The target was the mannitol-specific phosphotransferase enzyme IIA component of Mycoplasma pneumoniae. Its site was a largely helical surface bordered by loops, mixing nonpolar and charged side chains.

Target sequence: MKLLKNNIYINVYLKNKQEIFEFVFKKFKEDGAVLDSFLPAIVERDKAASVAIGNYLFLPHPVYDEIANIQKEKMVFIGLKDVINIDGQPIKFICGLALKGEHQMDALQSLAIAFSDPEEVEKLVKDKDLTQDKVLEFLAKHN

Starting antibody Fv: VH: QVQLQESGPGLVKPSQTLSLTCSFSGFSLSTSGISVGWIRQPSGKGLEWLAYITSTGSTKYNPSLKSRLTISKDTSKNQVSLKITSVTAADTAVYFCARQRRGRVEYWGQGTLVTVSS VL: DIQMTQSTSSLSASVGDRVTITCRASQRLLGILAWYQQKPGKAVKLLIYYASKLQSGVPSRFSGSGSGTDYTLTISSLQQEDFATYFCQQKFYMPLTFGQGTKLEIK

Numbering ran sequentially along each chain; residues marked heavy or light belonged to the binder, and all others to the target. All structures and binding outcomes were computed predictions, with none measured experimentally.

The first candidate changed light Ile32 to Tyr, light Lys53 to Arg and light Phe92 to Leu. Against the starting design, which served as the template, it lost heavily on predicted affinity. The tyrosine hydrogen-bonded to His61 but left Gln109, the arginine lay against Val63 instead of Tyr64, and the leucine added Leu108. The binder shifted, and heavy Arg102 abandoned Asp106, Gln109 and Ser110 for Tyr64. Losing that helical footing may have outweighed the gains.

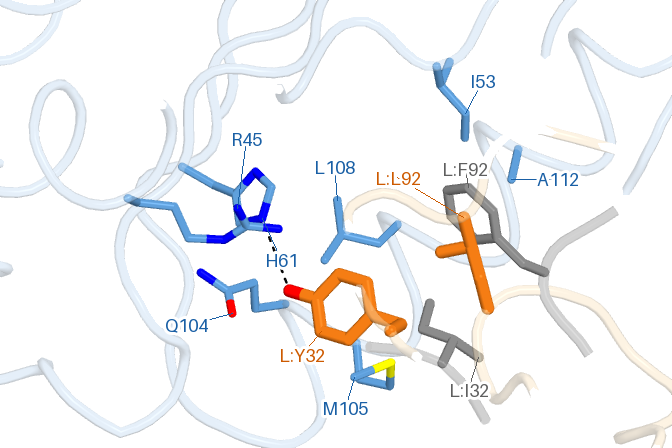
Light Phe92 to Leu and light Ile32 to Tyr, with old side chains gray, new ones orange and target residues, including Ile53, His61 and Leu108, blue. In every panel, a dashed line is a polar contact in that particular model; the text counts only contacts that most of the models share.

Light Leu30 to Asp with light Phe92 to Glu was annotated as lowering predicted affinity. The aspartate exchanged Ile53 packing for an Arg45 salt bridge and contacts with His61 and Leu108. The glutamate only grazed Ala112, where phenylalanine had covered both Ile53 and Ala112, and the binder moved. A charge probably suited that nonpolar patch poorly.

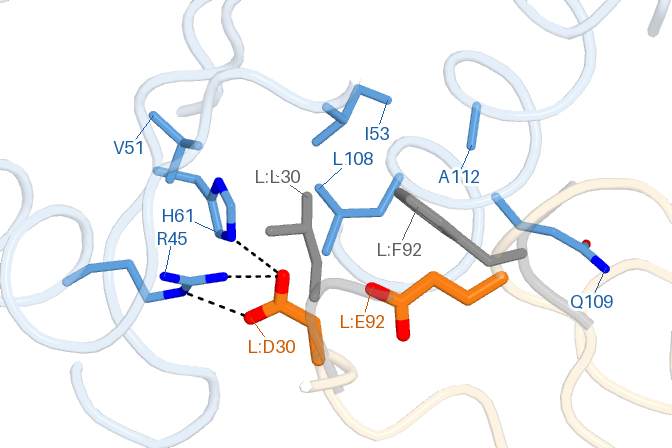
Light Leu30 to Asp and light Phe92 to Glu, with Arg45, Ile53, His61 and Ala112.

With light Ile32 to His included, the binder was expected to track the template closely. Histidine preserved the packing against Met105, Leu108 and Gln109, and its added hydrogen bond to the Met105 backbone brought no evident advantage. Isoleucine stayed.

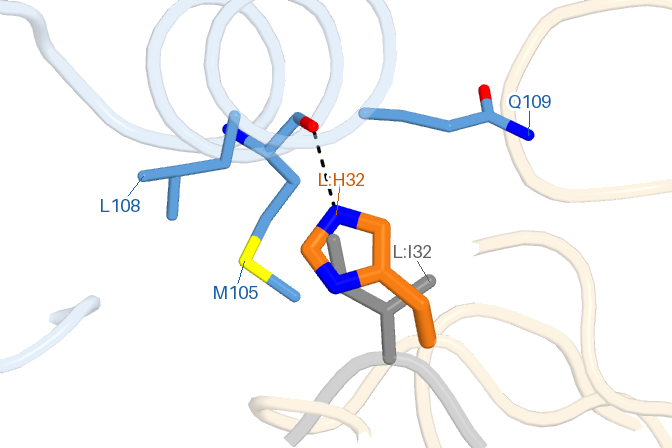
Light Ile32 to His, with Met105, Leu108 and Gln109.

After light Lys91 to Met and light Phe92 to Leu, the modelled interaction suffered. Methionine retained the backbone hydrogen bond to Gln109, while leucine held Ala112 but lost Ile53. Light Tyr93 also lost its bond to the Ile53 backbone, suggesting that a looser hold on this loop outweighed new heavy-chain bonds.

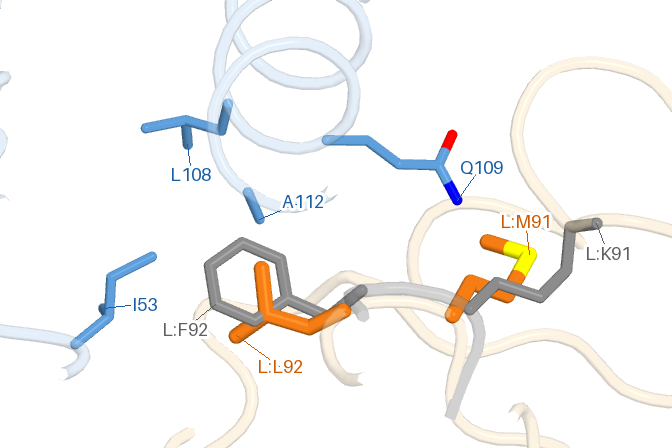
Light Phe92 to Leu and light Lys91 to Met, with Ile53, Gln109 and Ala112.

Against the template, light Phe92 to Leu with light Tyr93 to Phe tied on predicted affinity. Leucine again left Ile53, but the new phenylalanine packed against it in place of tyrosine's hydrogen bond, possibly compensating. Neither change was kept.

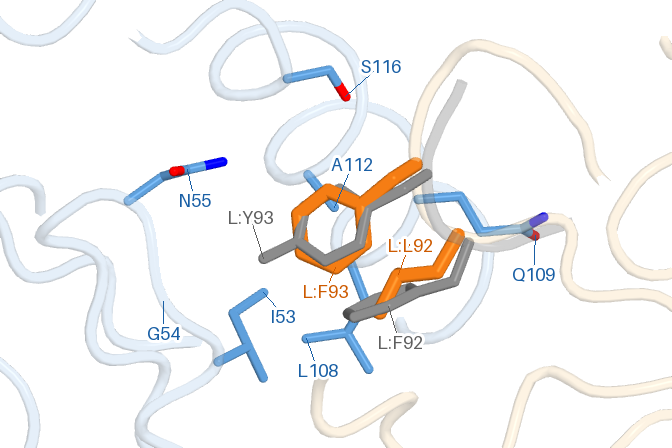
Light Phe92 to Leu and light Tyr93 to Phe, with Ile53, Ala112 and Ser116.

The candidate combining heavy Ser35 to Ala, light Leu30 to Asp and light Lys91 to Gln was predicted to enhance affinity and became the template. Aspartate again traded Ile53 for a salt bridge with Arg45, this time with light Phe92 intact. Glutamine kept the backbone bond to Gln109, and heavy position 35 made no lasting contact in either form. Heavy Lys60 gained hydrogen bonds to Ile113 and Ser116. The charge pair was a plausible contributor, though its effect was not isolated.

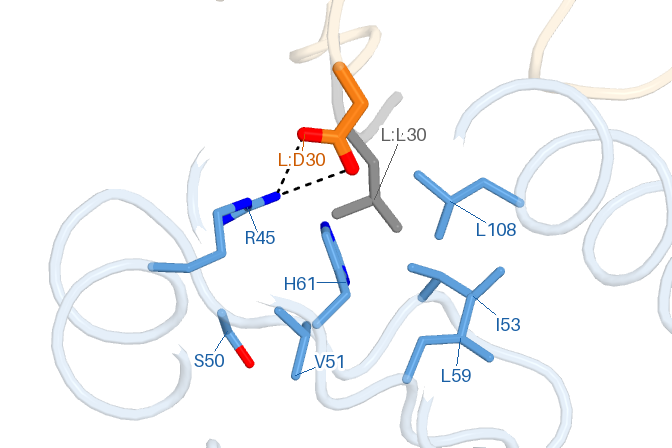
Light Leu30 to Asp, with Arg45, Ile53 and His61.

With light Tyr49 to Asn and light Gln91 to Asn, the binder was expected to underperform the new template. Light Asn91 added a hydrogen bond to Gln109, but light Asn49 lost tyrosine's packing and hydrogen bond with Glu102. That framework contact may have mattered more.

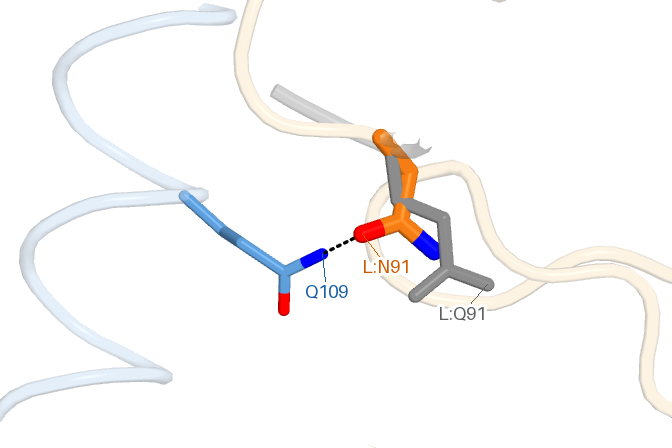
Light Gln91 to Asn, with Gln109.

Heavy Ser32 to His came together with light Asp30 to Asn, light Tyr49 to Lys and light Phe92 to Gln, and the computed interaction weakened. The histidine found no stable partner, while the lysine paired with Glu102. Neutral asparagine gave up the Arg45 salt bridge, and glutamine lost Ile53 and Leu108 despite a new backbone bond to Ile113. Either loss could have contributed.

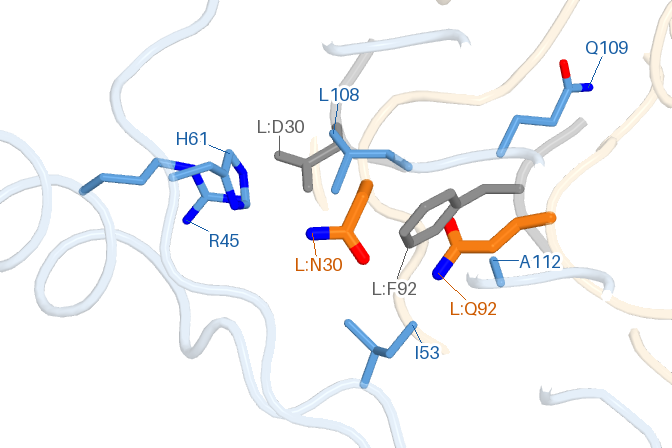
Light Phe92 to Gln and light Asp30 to Asn, with Arg45, Ile53 and Leu108.

Against the template, heavy Gly103 to Arg drew level on predicted affinity and was set aside. Arginine rested on Ile113, which glycine had only brushed, but heavy Ser58 lost its bond to the Lys141 backbone and heavy Lys60 rearranged its contacts, perhaps cancelling the gain.

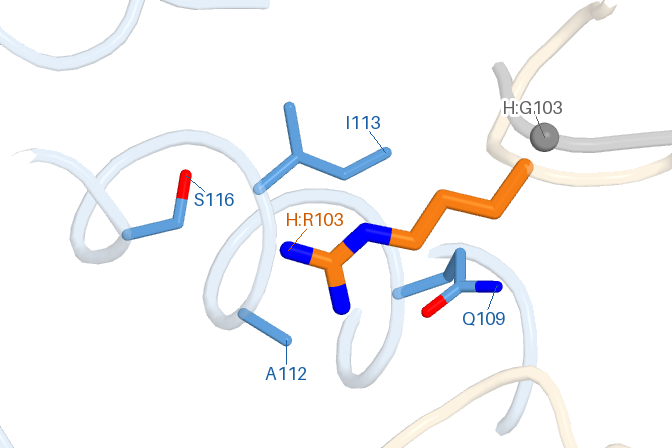
Heavy Gly103 to Arg, with Gln109 and Ile113.

Heavy Gly33 to Lys with heavy Gly103 to Arg was annotated as preserving predicted affinity. The lysine, like glycine, scarcely reached Asn143, and arginine again met Ile113 despite a shift in the binder's placement. The template stood.

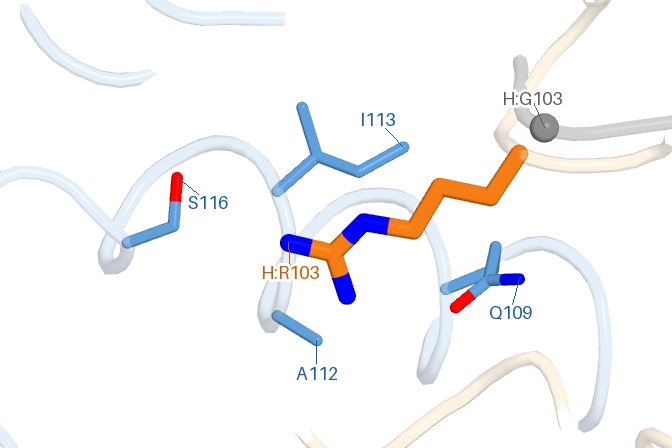
Heavy Gly103 to Arg, with Ala112, Ile113 and Ser116.

Carrying heavy Ser32 to Asn and light Lys53 to Asn, the binder was expected to outbind the template slightly, and both changes were adopted. Heavy Asn32 had no persistent contact, whereas light Asn53 hydrogen-bonded to Tyr64 and Glu102, which lysine had merely skimmed. Those bonds, and renewed packing of light Ile32 against Met105, offered a likely explanation.

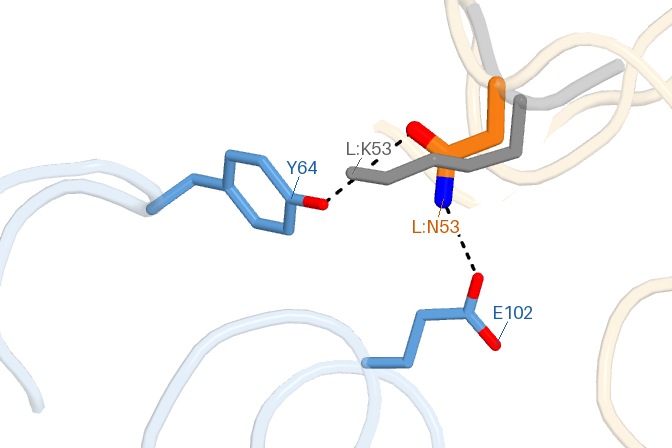
Light Lys53 to Asn, with Tyr64 and Glu102.

Under heavy Ser58 to Tyr, heavy Arg102 to His, light Asp30 to His and light Gln91 to Ser, the modelled interaction was essentially unaffected. Tyrosine swapped Lys141 for Glu120 and His142, and serine kept the backbone bond to Gln109. Heavy His102 packed against less of the helix, while light His30 reduced the Arg45 salt bridge to a hydrogen bond. Gains and losses apparently balanced, and nothing was retained.

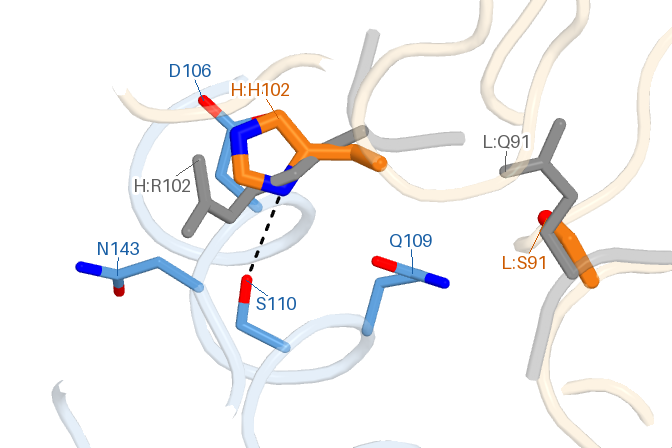
Heavy Arg102 to His and light Gln91 to Ser, with Asp106, Gln109 and Ser110.

The next candidate combined heavy Gly103 to Arg, heavy Val105 to Ala, light Asn53 to Lys and light Leu96 to Trp. Against the template it won narrowly on predicted affinity, and replaced it. Arginine and tryptophan both settled against Ile113, with arginine also reaching Gln109 and the His142 backbone. The restored lysine still engaged Tyr64 and Glu102, and heavy position 105 remained without steady contact. Fuller coverage of Ile113 may have helped, although no single change could be credited.

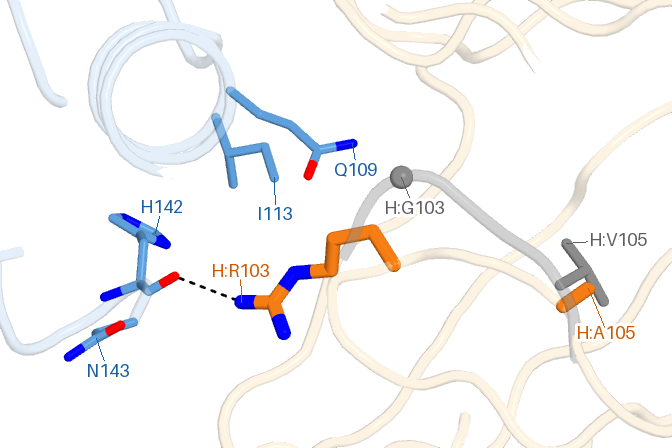
Heavy Gly103 to Arg and heavy Val105 to Ala, with Gln109, Ile113 and His142, the old binder overlaid on the new pose.

Heavy Arg103 to Leu, alone, was predicted to be slightly affinity-enhancing and was carried forward. Leucine relinquished Gln109 and His142 but kept Ile113, suggesting that a compact nonpolar side chain sufficed there. Meanwhile, heavy Tyr52 engaged His142 and heavy Lys60 formed a salt bridge with Glu120.

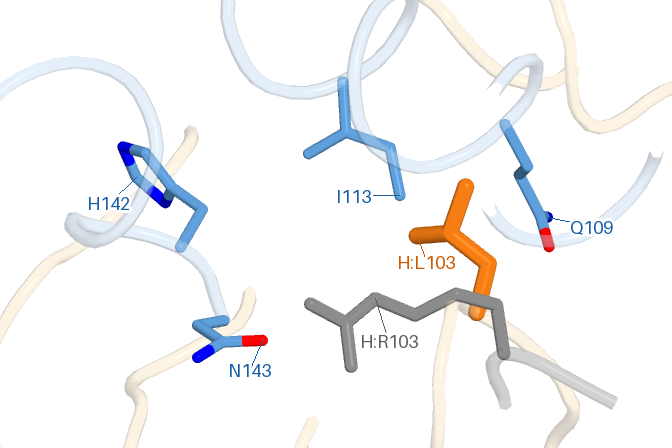
Heavy Arg103 to Leu, with Gln109, Ile113 and His142.

With light Met94 to Tyr included, the binder was expected to stay close to the template. Both side chains lay against Ser116, while contacts elsewhere were both gained and lost. Methionine remained.

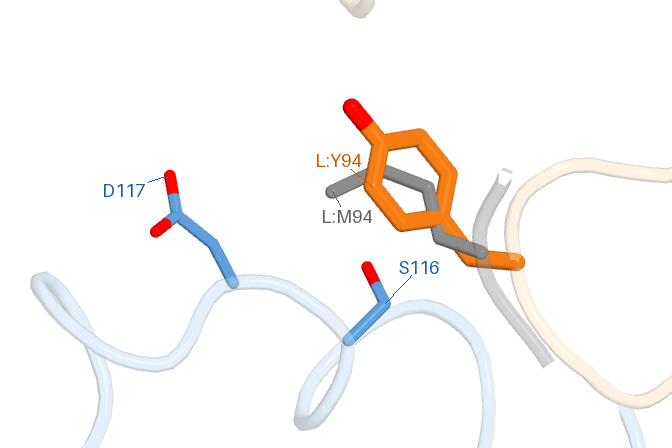
Light Met94 to Tyr, with Ser116 and Asp117.

The best design overall was the candidate that introduced heavy Leu103, predicted to bind far better than the start and modelled with a confident interface. It also carried heavy Asn32, Ala35 and Ala105, and light Asp30, Gln91 and Trp96.

Final sequence: VH: QVQLQESGPGLVKPSQTLSLTCSFSGFSLSTNGIAVGWIRQPSGKGLEWLAYITSTGSTKYNPSLKSRLTISKDTSKNQVSLKITSVTAADTAVYFCARQRRLRAEYWGQGTLVTVSS VL: DIQMTQSTSSLSASVGDRVTITCRASQRLDGILAWYQQKPGKAVKLLIYYASKLQSGVPSRFSGSGSGTDYTLTISSLQQEDFATYFCQQQFYMPWTFGQGTKLEIK

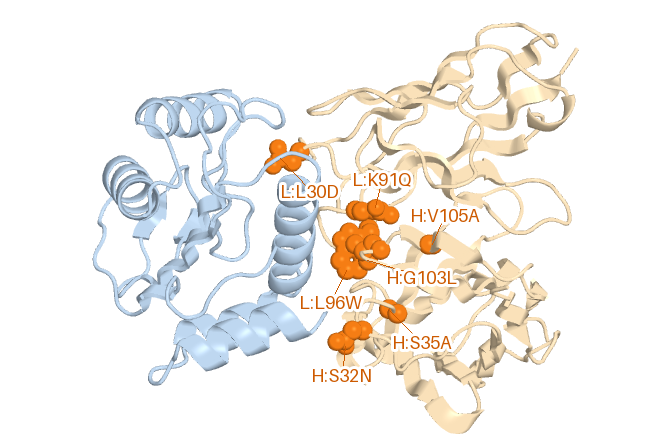
The final complex, with the target pale blue, the binder pale orange and side chains differing from the start as orange spheres.

The predictions favored nonpolar cover for two patches: light Phe92 over Ile53, Leu108 and Ala112, and heavy Leu103 against Ile113. Around these they favored complementary charges, with light Asp30 facing Arg45, heavy Arg102 facing Asp106, and heavy Lys60 and Lys66 facing Glu120 and Glu119. Hydrogen-bonding side chains completed the interface, at light position 53 for Tyr64, light Tyr50 for Asp106 and Gln109, and heavy Tyr52 for His142. They disfavored candidates with polar replacements for light Phe92, tyrosine at light position 32, or loss of light Tyr49, although each of those warnings came from changes made in combination.